Target, a heme-binding protein from Paenibacillus montanisoli: MSLTLAKHLLAASVHKAVLMGLRCDIAIADEGGNMVAFYRMDQARAGDIEVSQNKAWSSVALKMPTSVIAQMAQPGGDAYGINTTNNGRVVILGGGIPLRSRNKVIGGVGVSGGTSAQDAEVADAAVQAFHYLASHAT

Starting minibinder: MSRRYRVLIVDTLLREGDELTRLGRKVYEVDDDGNLYEIPLPSNLKELLSIFVTTKKNEKGETIVTIIQEILVED

Structure prediction before any mutation:
Amino acid sequence: MSLTLAKHLLAASVHKAVLMGLRCDIAIADEGGNMVAFYRMDQARAGDIEVSQNKAWSSVALKMPTSVIAQMAQPGGDAYGINTTNNGRVVILGGGIPLRSRNKVIGGVGVSGGTSAQDAEVADAAVQAFHYLASHAT
Amino acid sequence: MSRRYRVLIVDTLLREGDELTRLGRKVYEVDDDGNLYEIPLPSNLKELLSIFVTTKKNEKGETIVTIIQEILVED
Repeated sequence: MSLTLAKHLLAASVHKAVLMGLRCDIAIADEGGNMVAFYRMDQARAGDIEVSQNKAWSSVALKMPTSVIAQMAQPGGDAYGINTTNNGRVVILGGGIPLRSRNKVIGGVGVSGGTSAQDAEVADAAVQAFHYLASHAT
Repeated sequence: MSRRYRVLIVDTLLREGDELTRLGRKVYEVDDDGNLYEIPLPSNLKELLSIFVTTKKNEKGETIVTIIQEILVED
């Protein structure tokens, strides 16, 4: 994950959020879950800053979308209580999606600012830009 | 000798899970007034300047992705 690539992924998600009428915090993490780049849209809530970054981290650390983590973390699910691990860093809300290249997680995107479903849609724009740039850019 | 200009690559793609299949491509040179002229894909793409992504579902329920790249070209 380069800074240049992360900036393009951020721009794709910002554009999607604008079209949806949303004000989001958007984060891009590398393979280690480390923050590479972050955009806060104007008037995006400050409470969503850390949530968006932790969604990116959670998707990398657990190698699955945070919407999937959320389903597994429901009462009676195999991952119930996982959000209390890692000092509360694991986010059980949609909006975090791992970025995969050749079956390997090489980064993650995290979005917070709308509903969990809307956050996942905004994150998906970055995922589509990522896959496009890997396969179809030229 | 060296000439710099901007192009837009407009791709339409079918999305199936994590897979993108390109259905079509148009390439445009952007002049100083913002007018678009369709051209063949330049051989010397230097730098991606911006990327825009939109999605929609067609009448068959398939997800269609439109991607617009703005690229600096240097001859």

The site is mostly helical: target His8 and His15 on one side, and the stretch from Asp124 to Thr138 on the other. The binder meets it mainly with strand residues, several gathered around target Tyr132. All structures and binding outcomes here are computed, not measured. Each mutant is compared with the parent, meaning the best design so far.

Q: Is F52I predicted to be bad news for binding?

A: No, neither good nor bad. Isoleucine in the binder's strand 4 rests against target His15 just as phenylalanine does, so this contact apparently needs no aromatic ring. The parent stays.

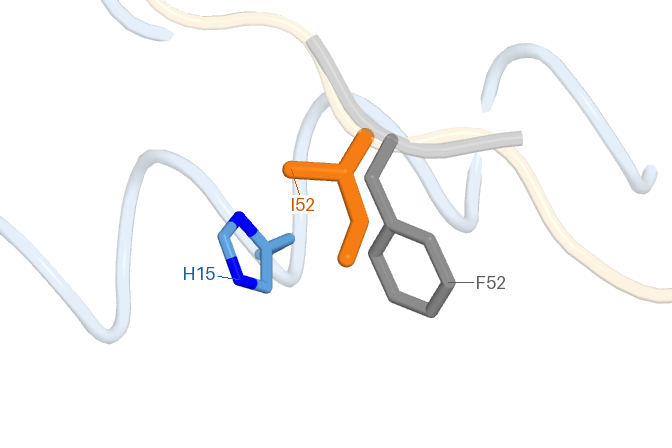
F52I beside target His15, with the old side chain gray, the new one orange and target residues blue. In every panel, a dashed line is a polar contact in that particular model; the text goes by what most predictions agree on, which may be fewer bonds.

Q: How does L20F+L45M+F52L rate for predicted binding?

A: Harmful, most likely. Phe20 in strand 2 keeps leucine's contacts with target His131 and Tyr132 and adds Gln128, but loses the backbone hydrogen bond to His136. Loop residue 45 leaves target Thr138, while Leu52 still meets His15. Binder Thr55 and Val65 gain contact with Gln128, but Leu13, Arg25 and Gln69 lose links to target His136 or Ala137. Loosening this end of the site may outweigh the gains.

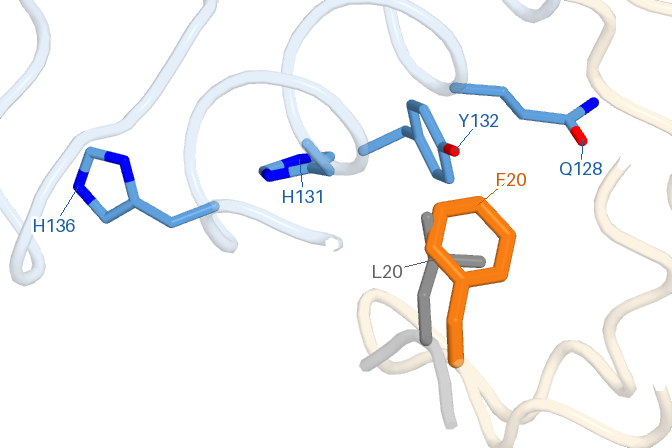
L20F with target Gln128, His131, Tyr132 and His136.

Q: Would the R25M+L45F mutant be expected to outcompete the parent?

A: No, plausibly it would lose. Arg25 in strand 2 hydrogen-bonds to the target backbone at His136 and Thr138, which methionine's side chain cannot do. Neither Met25 nor Phe45 holds a lasting contact, and binder Gln69 lets go of target Ala137. Again the target's tail seems less well held.

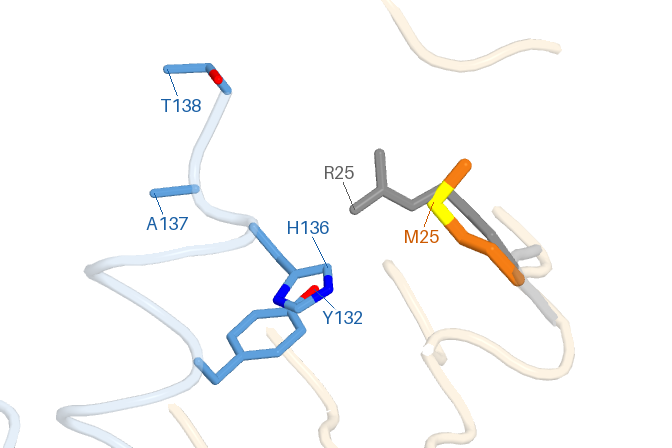
R25M with target Tyr132, His136, Ala137 and Thr138.

Q: Is the R15L mutant predicted to bind more tightly than the parent?

A: No, far less tightly, and the model finds no reliable placement for it. Binder Arg15 in strand 1 forms a salt bridge with target Asp124 and lies against Gln128. Leucine is shorter and uncharged, so losing that bridge is the likely cause.

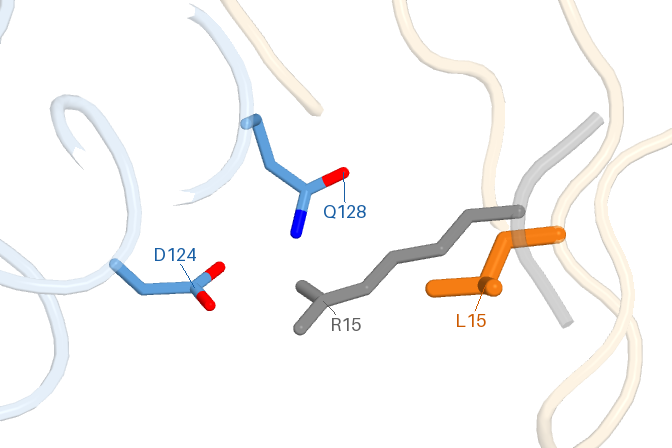
R15L laid onto the parent's pose, with target Asp124 and Gln128.

Q: Is predicted binding lost with L13F+D18L+Q69L?

A: Yes, it declines sharply, leaving the binder's position uncertain. In the parent, Leu13 in strand 1 touches target Tyr132 and His136, and loop residue Asp18 grazes His131. Gln69 in strand 5 hydrogen-bonds to Tyr132 and the Ala137 backbone. Leucine cannot supply those side-chain bonds, though the blame may be shared.

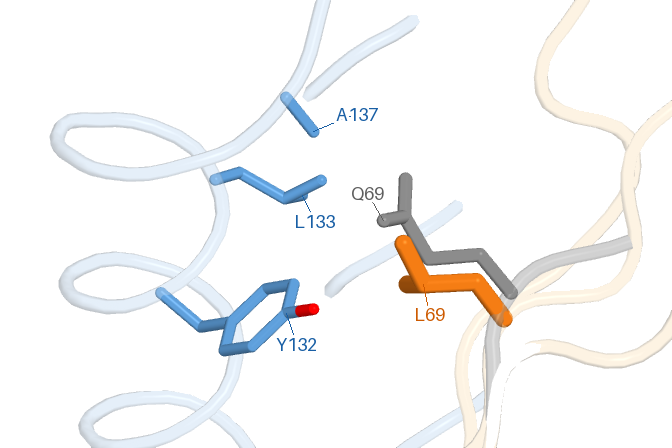
Q69L with target Tyr132, Leu133 and Ala137.

Q: Is the D11Y+I67Y+Q69L mutant predicted to improve on the parent?

A: No, it is a large step backward, with no dependable complex. Binder Asp11, Ile67 and Gln69 all contact target Tyr132, with Asp11 and Gln69 hydrogen-bonding to it. Adding bulky rings while removing those polar partners probably spoils the pocket around the tyrosine.

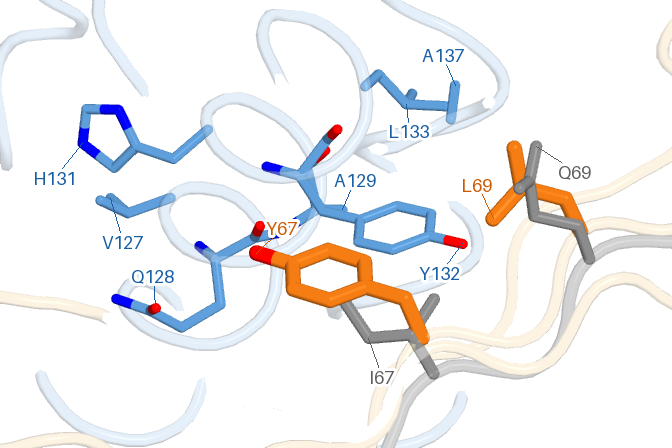
Q69L and I67Y laid onto the parent's pose, with target residues including Gln128, Tyr132 and Ala137.

Q: Is R15E bad news for predicted binding?

A: Yes, very bad news, and no convincing binding arrangement emerges. Glutamate puts a negative charge where arginine pairs with the negative target Asp124. Repulsion is plausible, but neutral leucine also fares badly, so the missing positive partner may be explanation enough.

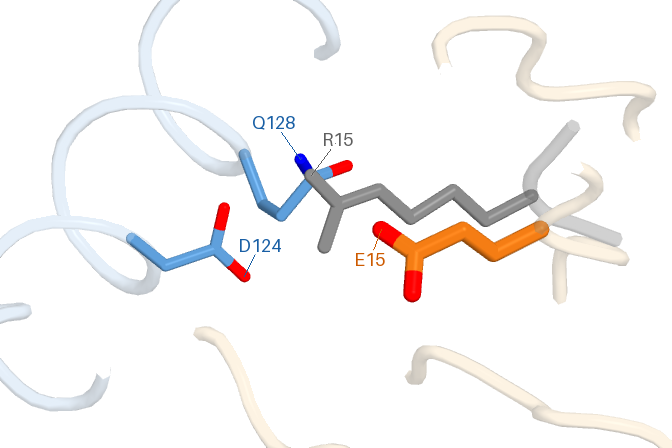
R15E laid onto the parent's pose, with target Asp124 and Gln128.

Q: How does L20D rate as a change to predicted binding?

A: Very harmful, most likely, as the model cannot settle on a complex. Binder Leu20 covers the rings of target His131 and Tyr132. Aspartate offers little nonpolar surface and is costly to bury, which probably makes it a poor fit here.

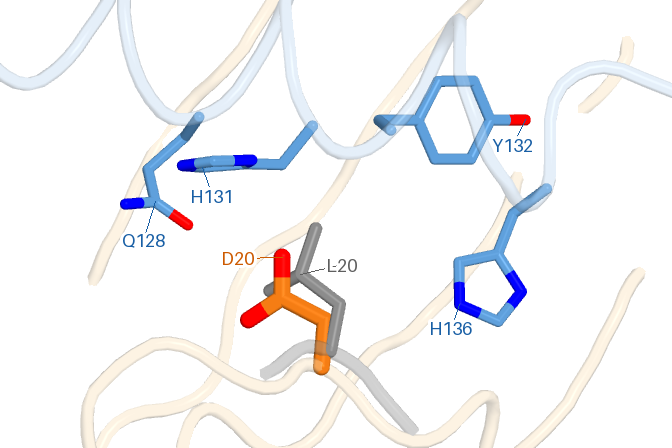
L20D laid onto the parent's pose, with target Gln128, His131, Tyr132 and His136.

Q: Would the L48M+F52I+Q69R mutant be expected to outcompete the parent?

A: Yes, plausibly it would, and it becomes the parent. Met48 in strand 4 keeps leucine's contacts with target His8 and Leu133, though the backbone hydrogen bond to His8 goes. Ile52 stays on target His15, and Arg69 preserves glutamine's bonds to Tyr132 and Ala137. These contacts do not explain the gain. F52I alone is neutral, which hints at the other replacements without separating them.

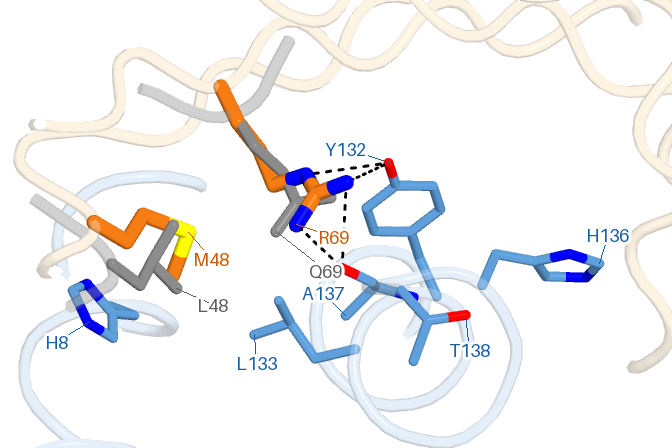
Q69R and L48M with target residues including His8, Tyr132, Leu133 and Ala137.

Q: Does the R22A+L41K mutant bind more tightly than the parent in the prediction?

A: Yes, more tightly, and both replacements are carried forward. Arg22 in strand 2 only brushes target His136 and Thr138, and alanine still brushes His136. Loop residue Lys41 reaches Thr138, where leucine has no consistent contact. Binder Arg69 also shifts its hydrogen bond from the backbone of target Ala137 to that of Thr138. A better hold on the tail may account for the gain.

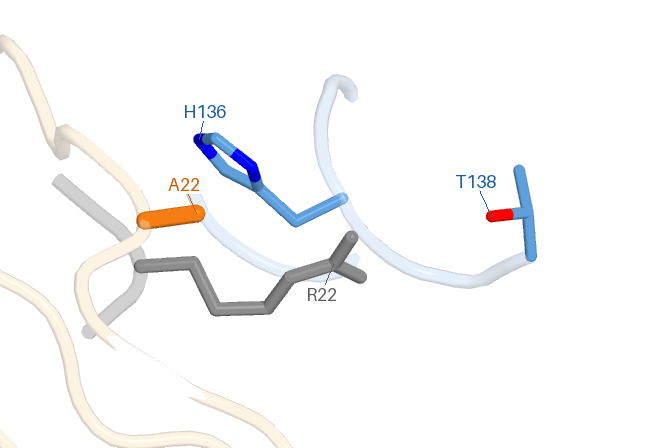
R22A with target His136 and Thr138.

Q: Is predicted binding lost with R15E in this new parent?

A: Yes, it falls steeply, again without a trustworthy placement. The improvements elsewhere apparently cannot make up for removing the salt bridge to target Asp124.

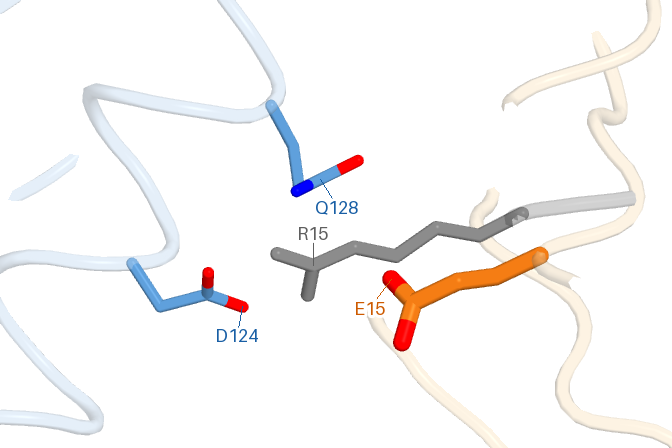
R15E laid onto the current parent's pose, with target Asp124 and Gln128.

Q: Is the D11M+L13S+T21H mutant a predicted improvement on the parent?

A: No, it is a long step backward, and its docking is unresolved. Methionine cannot reproduce Asp11's hydrogen bond to target Tyr132, and serine lacks the nonpolar bulk that Leu13 sets against Tyr132 and His136. Binder Thr21 only skims His136, so the strand 1 replacements are the likelier culprits.

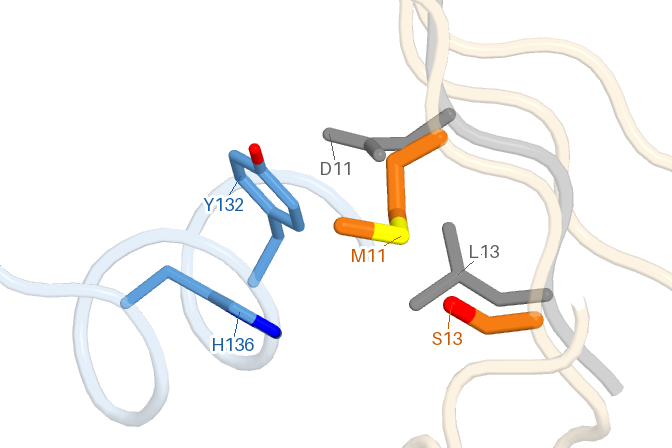
D11M and L13S with target Tyr132 and His136.

Q: Does K41L+K46T+M48L spell bad news for predicted binding?

A: Yes, very bad news. Back as leucine, binder residue 41 hardly reaches target Thr138. Leu48 keeps the His8 and Leu133 contacts and even regains its backbone hydrogen bond, while residue 46 stays clear of the target in both forms. The mutant undoes parts of both earlier gains, but these small contact changes do not explain so large a drop.

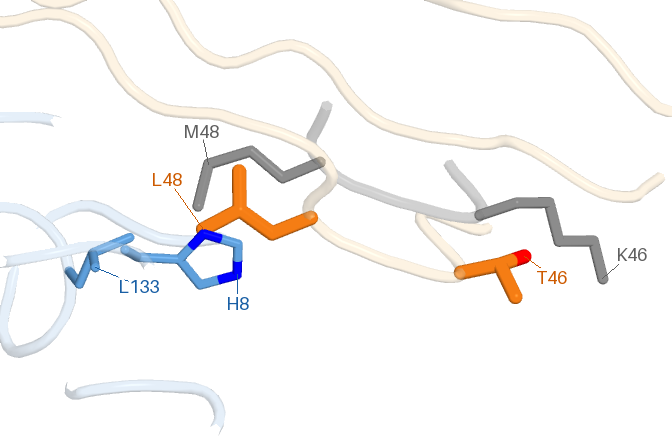
M48L and K46T with target His8 and Leu133.

Q: How does R15S+D18Y+R25L rate for predicted binding?

A: Severely harmful, most likely, with no credible bound position. The mutant removes the arginine that pairs with target Asp124 and the one that bonds to the His136 and Thr138 backbone. It also puts a large ring near target His131. Earlier results suggest that losing binder Arg15 could suffice.

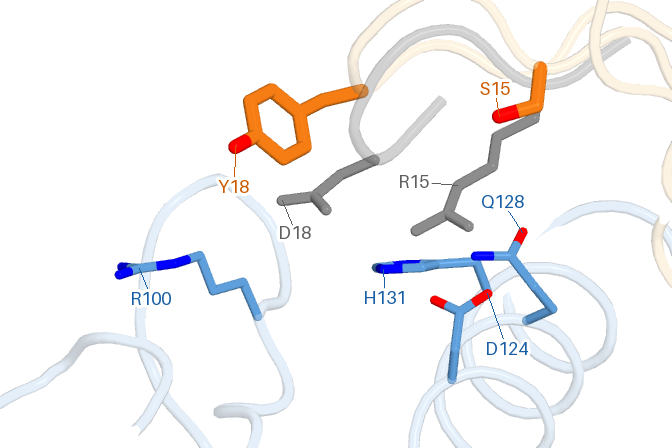
D18Y and R15S laid onto the parent's pose, with target Arg100, Asp124, Gln128 and His131.

Q: Would the L13F+R69L+I71F mutant be expected to outcompete the parent?

A: No, plausibly it would lose by a wide margin. Leu69 still touches target Tyr132 but gives up arginine's hydrogen bonds to Tyr132 and Thr138. Phe13 keeps Tyr132 and loses His136, and residue 71 makes no stable contact either way. Binder Arg25 gains a bond to Tyr132, but Leu20 slips off His131 and Tyr132, and Arg15 off Gln128. The center of the interface appears disturbed.

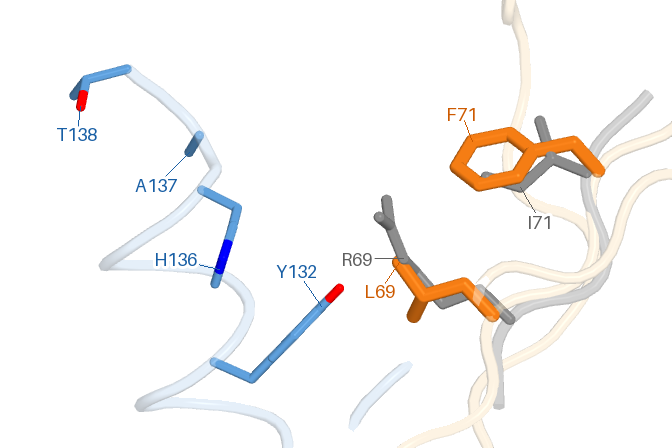
R69L and I71F with target Tyr132, His136, Ala137 and Thr138.

Q: Is the L13R+D18T+V53L mutant predicted to bind more tightly than the parent?

A: No, much less tightly, and the model cannot place it with confidence. Arginine brings a charge to Leu13's spot against target Tyr132 and His136. Val53 in strand 4 sits against target Ala125, Gln128 and Ala129, where leucine may be too long. Either could matter more than replacing binder Asp18 at the rim.

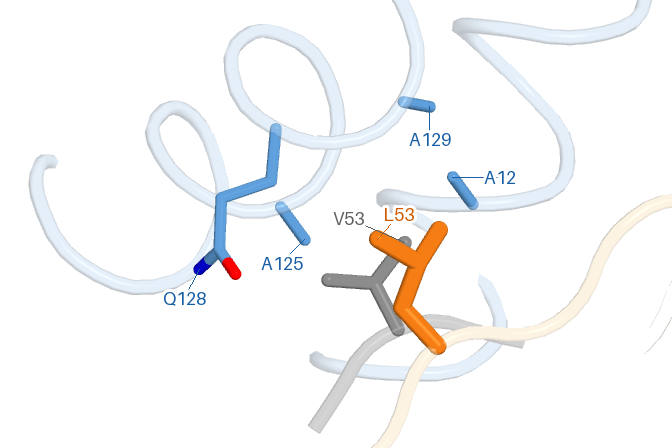
V53L with target Ala12, Ala125, Gln128 and Ala129.

Q: Is predicted binding lost with S50D?

A: No, it is gained, and by a lot, so this mutant becomes the parent. Ser50 in strand 4 has no persistent target contact, whereas Asp50 lies against target His15 and hydrogen-bonds to it. A carboxylate is a good partner for a histidine ring, and this new pairing probably explains the gain.

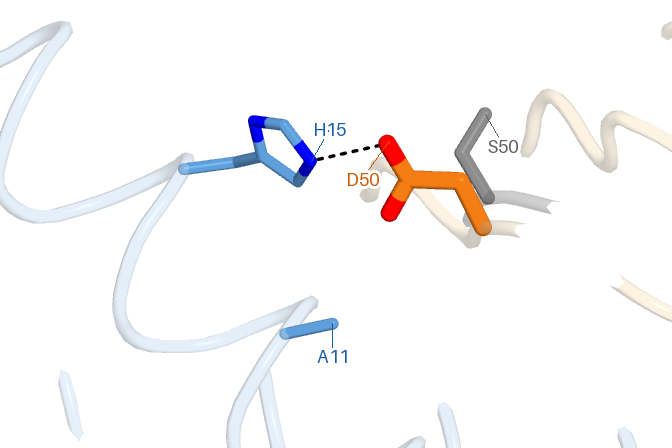
S50D with target Ala11 and His15.

Q: Is the R15I+L20N+D50T mutant predicted to improve on the parent?

A: No, it is a major step backward. Binder Ile15 loses the salt bridge to target Asp124 and scarcely reaches Gln128, and Asn20 drops all of leucine's contacts. Thr50 retains a hydrogen bond to target His15 but no longer lies against it. Binder Leu13 also leaves Tyr132 and His136, and Arg25 loses its bond to His136. Several anchors weaken together, so none can take the blame alone.

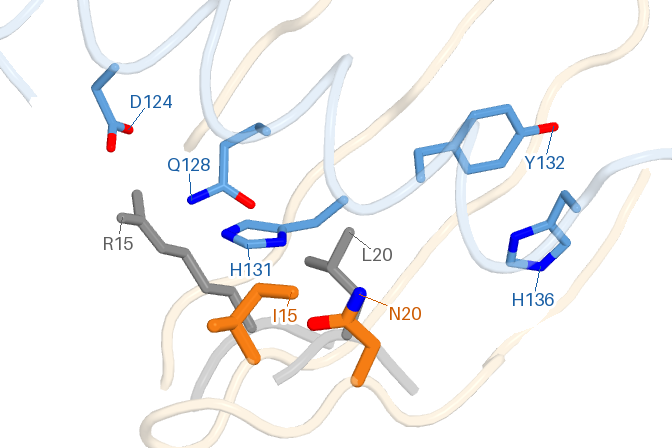
L20N and R15I with target Asp124, Gln128, His131, Tyr132 and His136.

Q: Is L13F on its own bad news for predicted binding?

A: Yes, it is bad news. Phenylalanine still touches target Tyr132 and His136, but binder Leu20 loses its contacts with His131 and Tyr132 and its backbone bond to His136. The larger ring seems to crowd out a useful neighbor, which fits Leu20's retreat in L13F+R69L+I71F.

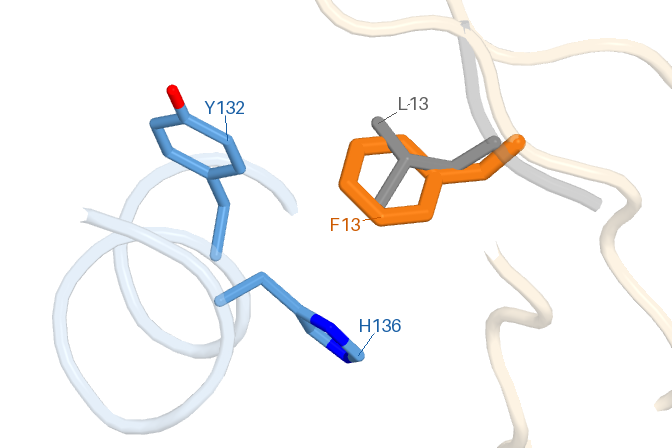
L13F with target Tyr132 and His136.

The best design carries R22A+L41K+L48M+S50D+F52I+Q69R. It is predicted to bind far better than the start, through a confidently modelled interface.

Final sequence: MSRRYRVLIVDTLLREGDELTALGRKVYEVDDDGNLYEIPKPSNLKEMLDIIVTTKKNEKGETIVTIIREILVED

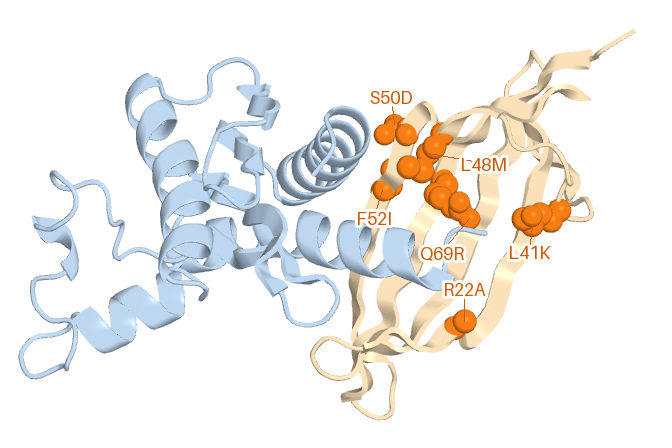
The whole final complex, with the target pale blue, the binder pale orange and side chains that differ from the start as orange spheres.

The predictions favor a binder that surrounds target Tyr132 with both polar and nonpolar partners: Asp11 and Arg69 for hydrogen bonds, and Leu13, Leu20 and Ile67 for close packing. They favor arginine at binder position 15 opposite target Asp124, and aspartate at 50 opposite target His15. The target's tail, His136 to Thr138, is best held by long, basic side chains, with Arg25 and Arg69 bonding to its backbone and Lys41 alongside. Binder Met48, Ile51 and Val53 cover the patch formed by target His8, Ala125, Ala129 and Leu133, while position 52 accepts isoleucine or phenylalanine.

The clearest things to avoid, by these predictions, are removing binder Arg15, putting aspartate at 20 and enlarging Leu13 to phenylalanine. Swapping the hydrogen-bonding side chains at 11, 25 or 69 for greasier ones also looks unfavorable, though that evidence comes only from combined replacements.